Scientist: The target is a RimJ/RimL family protein N-acetyltransferase from Solirubrobacter.

Target sequence: MPSLPIPEGLAREDVVLRRLRTRDAGPFAAAFREDPTLGVLIGADEDPTENGVRRFIARQPGLRARGEFLGLAVTDTSRRPFLGHVMLHTIAWRHKRAEVGYWLVPAARGHRVGHTAVSLLVDWAFATLELDRIEITTTPDNAPARALAHSLGFEQEGVMVSRNLERGRRVDVVLLARLRK

Starting antibody Fv, numbered sequentially along each chain: VH: EVQLQESGPSLVKPSQTLSLTCSVTGDITEFDLYSWIRKFPGNKLEYMGYIRGNGTIRYHPSLKSRISITRDTSKNQYYLQLNSVTTEDTATYYCARNLLEYWGQGTSVTVSS VL: DIVLTQSPATLSVTPGDSVSLSCRASQSVYKLLHWYQQKSHESPRLLIKYASTLESGIPSRFSGSGSGTDFTLSINSVETEDFGMYFCQQDLQYPVTFGGGTKLEIK

In silico complex, binder last:
């Protein structure tokens, strides 16, 4: 299992991706309190506490070393605010395939922040990790995520019926993919 | 803002190839998706296929043997060719962008001998 | 192909009436259903995206509702500029399909 490097210099316009820092734990957890629908949208079993996020951040070096997960903070050119989270996950090295996910704090939505953040990570992952295929999965009703995926050249491949168990319910999942070119 | 304009012949003979152009101006990305749609007499709409700015293409299965959608990115033009036309291909032809939020004016094509 | 059935085919109303147009899908399209207006001698215009989201610049008298297989476009207090054709469209799966349309005409 190859290790995952921390991307350096991933920035475009006023969006910067950086590693998660302990100081992000507060605003990370606060986003779920400010928007009660967020945990449902991302399929979390429960909303994270600040202490839970601190533990998650502490685990990141180990996850990268094992090639299992790369999580980054979405921020601006000052690198101080936490605007959201973008991640590479469900990595199948044998198949040169991974999934990308994201979410933004409520105040960062409605702009190009999500588009730019996901574009930065996807382009880096294709170039640096030499993946052949990157996937986005989302619920059919998550119109913002679906529109973002389409705007980045992802093509819908289907609806996976009853794919996930989320908060005690079976949910359908839309699969979108982009191939290395 | 984006503007789309279709152009091409208004009359084509049966068995010939229909060739249309969609000219695009405005804010454009390589992932923008340009669709061809036609409206038959009687107001039936049919989605024919699309091309993205990066060249990715998808055709309606029923047209796949006769349709070709191509592009010239230096001109921001997107082309429709429909081979072996019949009178059943008489329609108004439109190009549209992405979630079909922007449509051209349409061009009326009659297939008749 | 996902078949979209619109009803009624024609709806005759007086300006000021409130109306509802129906679109029924042959299978669930979740909320991946859009509504278009086409006036005489004009190209189609997007009104409602994702079943219920009003497109920028569309008057608030238009609204959409529904999910799954049954969808409704509502016009509260029809104005004279609203007469024309209305189409629903799904983008759940390829090929993208349209309903047969509803003609809204003056009584």
């Amino acid at each position: 299992m190859p290790s995952l490097p921390i991307p350096e210099g991933l920035a475009r316009e006023d969006v910067v991706l950086r590693r998660l820092r302990t100081r992000d734990a507060g605003p990370f957890a606060a986003a779920f309190r400010e928007d009660p629908t967020l945990g449902v949208l991302i399929g979390a079993d429960e909303d994270p506490t600040e202490n839970g996020v601190r533990r998650f951040i502490a685990r990141q070096p180990g996850l990268r070393a094992r090639g299992e997960f790369l999580g980054l903070a979405v921020t601006d050119t000052s690198r101080r605010p936490f605007l959201g989270h973008v991640m590479l996950h469900t990595i199948a090295w044998r198949h040169k395939r991974a999934e990308v996910g994201y979410w933004l704090v409520p105040a960062a939505r409605g702009h190009r922040v999500g588009h730019t953040a996901v574009s930065l990570l996807v382009d880096w992952a294709f170039a640096t990790l030499e993946l052949d295929r990157i996937e986005i999965t989302t619920t059919p009703d998550n119109a913002p995520a679906r529109a973002l995926a389409h705007s980045l050249g992802f093509e819908q491949e289907g609806v996976m019926v009853s794919r996930n168990l989320e908060r005690g319910r079976r949910v359908d999942v839309v699969l979108l993919a982009r191939l290395r070119k | 803002e984006v503007q789309l304009q279709e152009s091409g012949p208004s009359l084509v003979k049966p068995s010939q190839t229909l060739s249309l152009t969609c000219s695009v101006t405005g804010d454009i990305t390589e992932f923008d998706l340009y669709s061809w749609i036609r409206k038959f007499p009687g107001n039936k709409l049919e989605y024919m296929g699309y091309i993205r700015g990066n060249g990715t293409i998808r055709y309606h299965p029923s047209l796949k043997s006769r349709i070709s959608i191509t592009r010239d990115t230096s001109k921001n033009q997107y082309y429709l060719q429909l081979n072996s036309v019949t009178t059943e291909d008489t329609a108004t032809y439109y190009c549209a962008r992405n979630l079909l939020e922007y449509w051209g004016q349409g061009t009326s094509v009659t297939v008749s001998s | 192909d996902i078949v979209l059935t619109q009803s009624p085919a024609t709806l005759s109303v007086t300006p000021g009436d409130s109306v509802s147009l129906s679109c029924r899908a042959s299978q669930s399209v979740y909320k991946l259903l859009h509504w278009y207006q086409q006036k005489s001698h004009e190209s189609p215009r997007l009104l409602i995206k994702y079943a219920s989201t009003l497109e920028s610049g569309i008057p608030s008298r238009f609204s959409g509702s529904g999910s799954g297989t049954d969808f409704t476009l509502s016009i509260n207090s029809v104005e004279t500029e609203d007469f024309g054709m209305y189409f629903c469209q799904q983008d759940l799966q390829y090929p993208v399909t349209f309903g047969g349309g509803t003609k809204l005409e003056i009584k």

All structures and binding outcomes here are computed, not measured.

Scientist: The first mutant has VH Y50→G and R52→Q, in CDR-H2. Y50 hydrogen-bonds to target E155, while R52 salt-bridges it and bonds to the target backbone at H150 and F154. Would you keep it or drop it?

Colleague: Drop it; predicted binding suffers badly, and no reliable pose emerges. Glycine loses the hydroxyl and glutamine the charge, which probably leaves E155 without its partners.

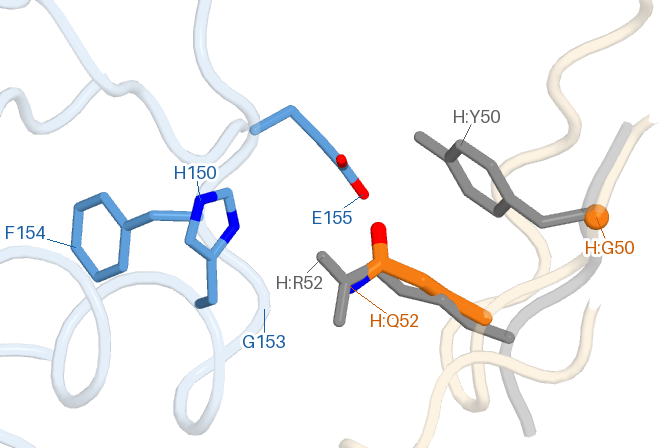
VH R52→Q and Y50→G overlaid on the earlier pose near target H150, F154 and E155, with old side chains gray, new ones orange and target residues blue. Throughout, dashed lines are the polar contacts of just the one model drawn; the text goes by what most predictions agree on, which may be fewer bonds.

Scientist: VL Y50 rests on target A143, and VL L92 meets target V159 and bonds through its backbone to Q156. Any binding benefit from VL Y50→Q with L92→I?

Colleague: Yes, a predicted benefit, making this the incumbent. Both positions keep their contacts, VH L99 now touches target H150, and the VL D91 backbone bonds to target Q156. The interface may settle more snugly, but neither change can claim that alone.

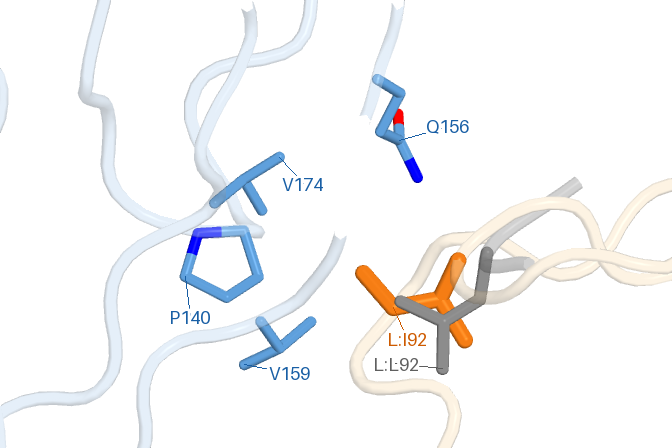
VL L92→I beside target P140, Q156 and V159.

Scientist: VH F31 lies against target L152, G153 and R178, and VH Y50 bonds to target E155. Would F31→Y with Y50→L be a stronger or weaker candidate?

Colleague: Much weaker, it seems, with no dependable pose predicted. Leucine cannot hydrogen-bond to E155, and the added hydroxyl at 31 may fit poorly.

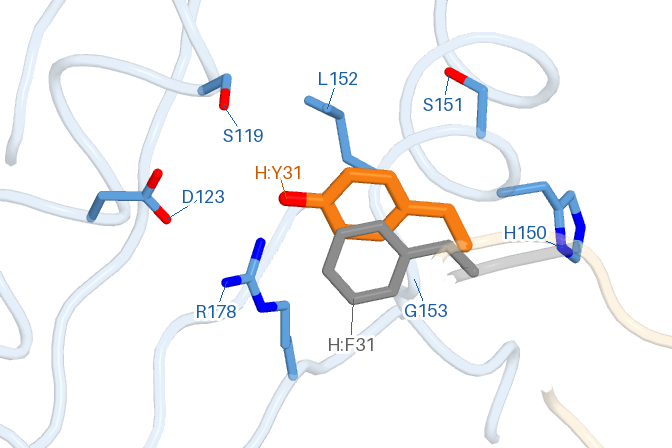
VH F31→Y overlaid on the earlier pose near target L152, G153 and R178.

Scientist: VH L33 has no lasting target contact, and VL L32 leans on target R146. Do VH L33→Q and VL L32→V weaken or strengthen the grip?

Colleague: They strengthen it in the prediction, so both go forward. Q33 makes no consistent contact either, and V32 still meets R146. That arginine loses its salt bridge to VL D91 but gains a hydrogen bond from VL Q50. Perhaps the smaller valine lets it shift, though the contacts don't clearly explain the gain.

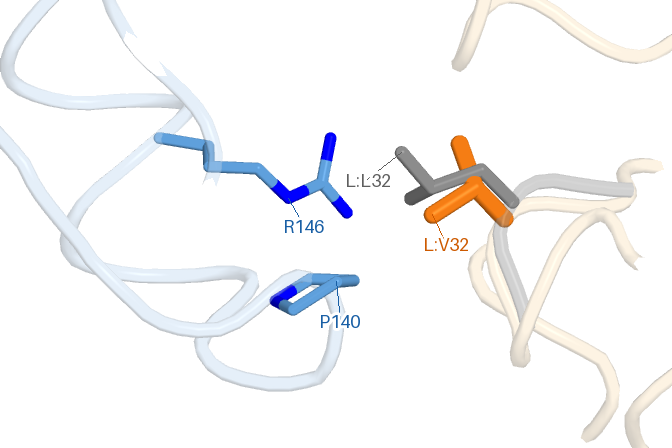
VL L32→V beside target P140 and R146.

Scientist: Next come VH F31→W, at the target's L152, G153 and R178 patch, and VL Q50→W, where glutamine touches target A143 and bonds to R146. Keep or drop?

Colleague: Drop it; modelled binding suffers. W31 covers the same patch, W50 lies against target D141, A143 and R146, and the VL K31 backbone bonds to D141. But the glutamine's bond to R146 is gone, and extra bulk apparently doesn't compensate.

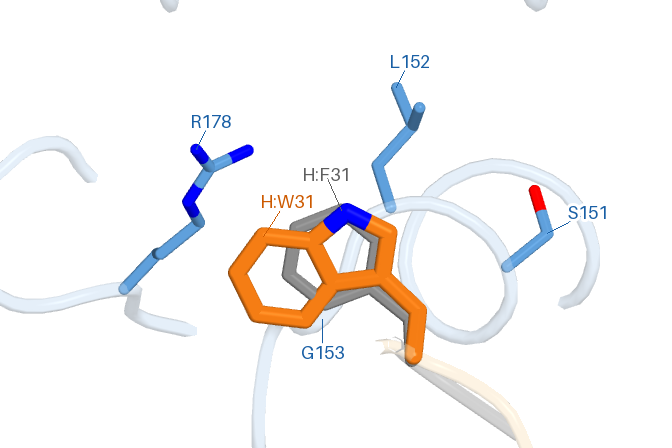
VH F31→W against target S151, L152, G153 and R178.

Scientist: Any benefit from VH Y50→N with VL D91→Y? The tyrosine bonds to and packs against target E155, while D91 now only grazes target Q156.

Colleague: None. The pair is a serious predicted liability, leaving no trustworthy pose. Asparagine can donate a hydrogen bond but is probably too short to reach E155, and a ring at 91 could crowd target R146.

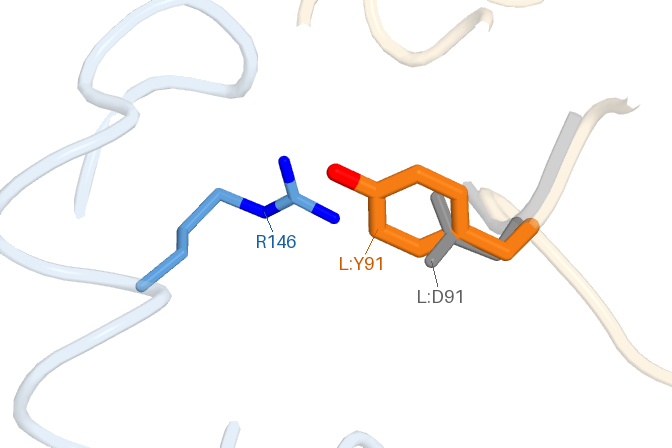
VL D91→Y near target R146.

Scientist: Take VH F31→G and VL V32→T. F31 covers target L152, G153 and R178, and V32 touches target R146. Stronger or weaker?

Colleague: Far weaker, by prediction; the complex has no convincing arrangement. Glycine removes the whole packing ring, and threonine puts a hydroxyl where a methyl was. Both plausibly cost nonpolar contact.

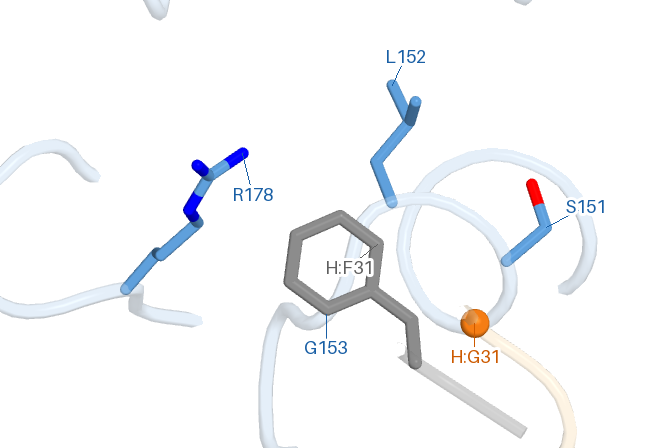
VH F31→G beside target L152, G153 and R178.

Scientist: VL K31 sits against target D141, and VL I92 contacts target V159 and Q156. What do K31→E and I92→V do to the grip?

Colleague: They are expected to weaken it greatly. E31 puts a negative charge beside D141, which likely repels it. V92 keeps the backbone bond to Q156 but no longer reaches V159. The VL D91 backbone bonds to target R146, while VL Q50 lets go of it.

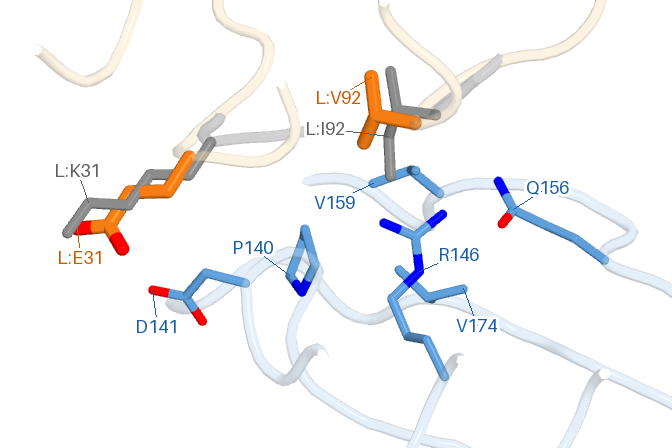
VL I92→V and K31→E near target D141, R146, Q156 and V159.

Scientist: Would you keep VH Y50→A with R52→L? Both original residues engage target E155, and R52 also bonds to the target backbone at H150 and F154.

Colleague: Drop it; computed binding falls sharply, with no credible pose. Neither new side chain offers a hydrogen bond or a charge, so they seem ill suited to a carboxylate and exposed backbone.

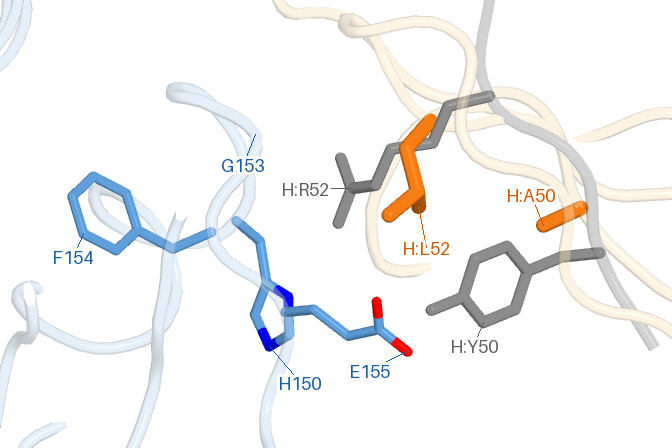
VH R52→L and Y50→A near target H150, F154 and E155.

Scientist: VH L99, in CDR-H3, touches target H150, and VL Q93 just brushes target Q156. Any benefit from VH L99→F with VL Q93→I?

Colleague: Yes, a predicted benefit, and this becomes the incumbent. F99 spans A147 and H150 on the target helix, while I93 has no persistent contact. VH N98 now bonds to H150, and the VL K31 backbone to target D141. VH F31 trades target R178 for S151, and VH R52 leaves target G153. The broader ring may cover the helix better, though its effect isn't isolated.

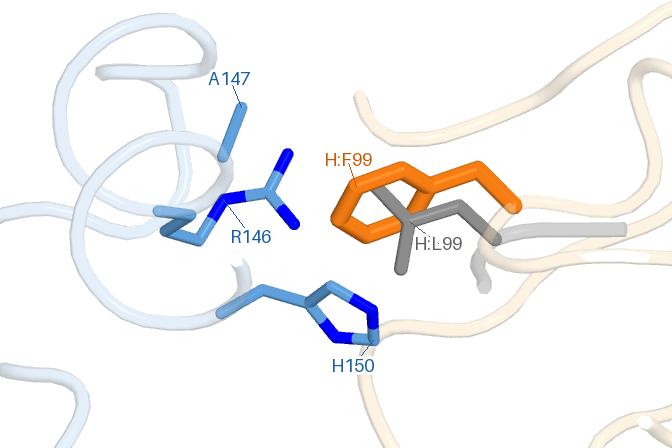
VH L99→F beside target R146, A147 and H150.

Scientist: VH T56 touches target E155. VL Y30 lies across target P140, V159 and D172, hydrogen-bonding to D172. Is a mutant with VH T56→K and VL Y30→N stronger or weaker?

Colleague: Much weaker, the prediction suggests. K56 touches E155 without forming a salt bridge. N30 retains P140 and the D172 bond but loses packing on V159 and D172. The VL K31 bond to target D141 and the VL I92 contact with target R146 also vanish. A hydrogen bond probably cannot replace the ring's coverage.

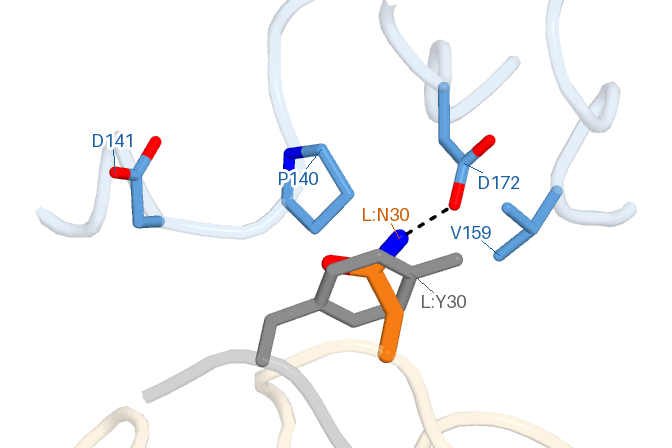
VL Y30→N near target P140, V159 and D172.

Scientist: VH R52 holds target H150, F154 and E155, and VH F99 covers target A147 and H150. Do R52→E and F99→L weaken or strengthen the grip?

Colleague: They weaken it severely in the model. E52 only skims its old partners, L99 loses steady contact, and VH N98 releases H150, although VH R58 picks up a salt bridge to E155. Earlier incumbents tolerated leucine at 99, so I suspect mainly the charge reversal beside E155.

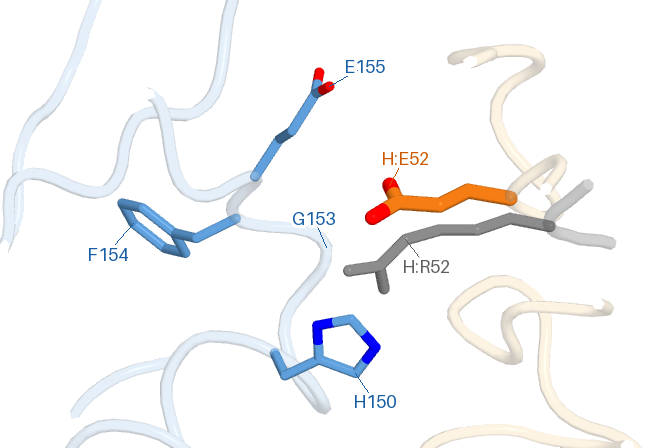
VH R52→E near target H150, G153, F154 and E155.

Scientist: Keep or drop VH F31→L with Y50→W? F31 now rests on target S151, L152 and G153, and Y50 still bonds to target E155.

Colleague: Drop it; predicted binding is far poorer and the pose is uncertain. Tryptophan is aromatic but lacks tyrosine's hydroxyl, and leucine may cover the helix end less well than a flat ring.

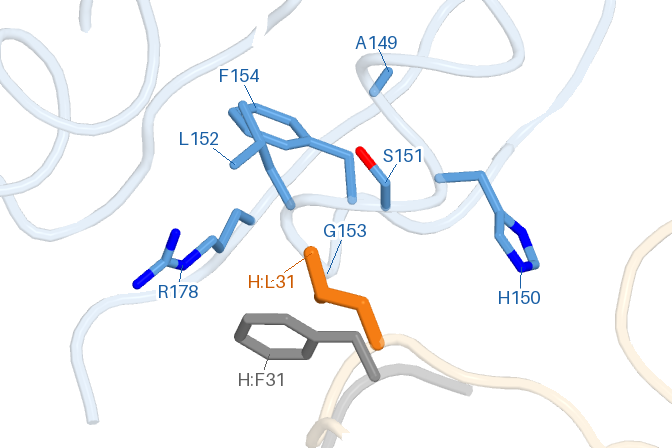
VH F31→L overlaid on the earlier pose near target S151, L152 and G153.

Scientist: VH R58 bonds to the backbone of target Q156. VL I92 also bonds to Q156 and nestles among target P140, R146 and V159. Any benefit from VH R58→T with VL I92→V?

Colleague: None; they are a major predicted liability. T58 makes no stable contact, and V92 keeps only its backbone bond. VL I93 meets V159 and VL Y94 meets Q156, but VL Q50 loses R146. Both V92 mutants lose that bond and position 92's packing, suggesting valine is too small, although each carries a second change.

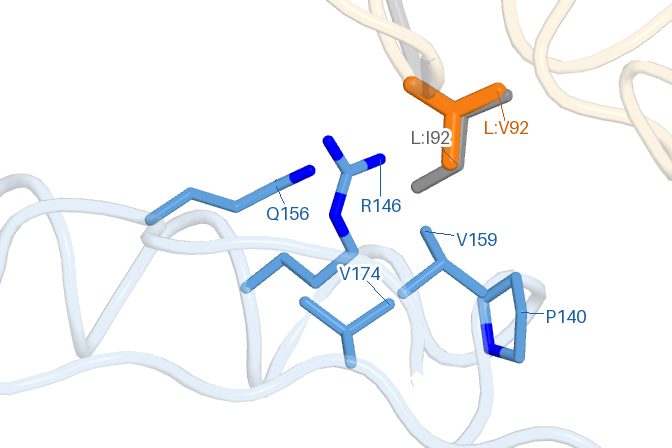
VL I92→V among target P140, R146, Q156 and V159.

Scientist: Which design is best overall?

Colleague: The one carrying VH L33→Q and L99→F with VL L32→V, Y50→Q, L92→I and Q93→I. It is predicted to bind far better than the start, through a confidently modelled interface in which VH Q33 also touches target H150.

Its sequence is: VH: EVQLQESGPSLVKPSQTLSLTCSVTGDITEFDQYSWIRKFPGNKLEYMGYIRGNGTIRYHPSLKSRISITRDTSKNQYYLQLNSVTTEDTATYYCARNFLEYWGQGTSVTVSS VL: DIVLTQSPATLSVTPGDSVSLSCRASQSVYKVLHWYQQKSHESPRLLIKQASTLESGIPSRFSGSGSGTDFTLSINSVETEDFGMYFCQQDIIYPVTFGGGTKLEIK

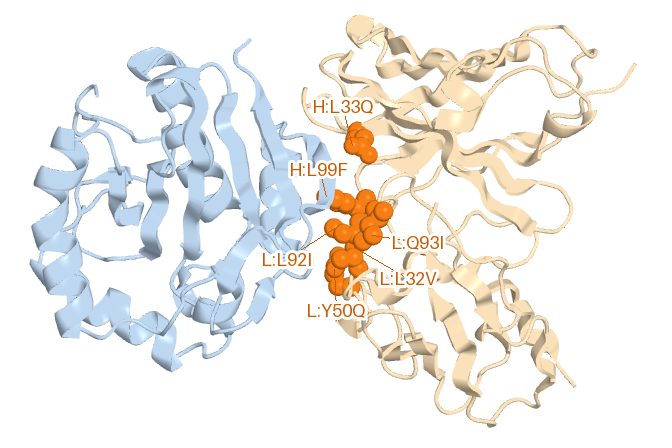
The whole final complex, with the target pale blue, the binder pale orange and side chains differing from the start as orange spheres.

Scientist: So what does this target want from a binder?

Colleague: The predictions favor polar partners around target E155: tyrosine at VH 50, arginine at VH 52, and VH R58 reaching the neighboring Q156 backbone. Along the target helix, they favor phenylalanine at VH 99 over A147 and H150, and at VH 31 over S151 and L152, with VH N98 bonding to H150.

In VL, they favor Y30 across target P140, V159 and D172, K31 beside target D141, and a hydrophobe as large as isoleucine at 92. Target R146 seems suited by compact V32 and hydrogen-bonding Q50.

Since changes came in pairs, individual preferences remain inferences. Still, the predictions argue against acidic side chains beside target D141 or E155, against shrinking VL 30 or 92, and against replacing VH F31, Y50 or R52, even with another aromatic.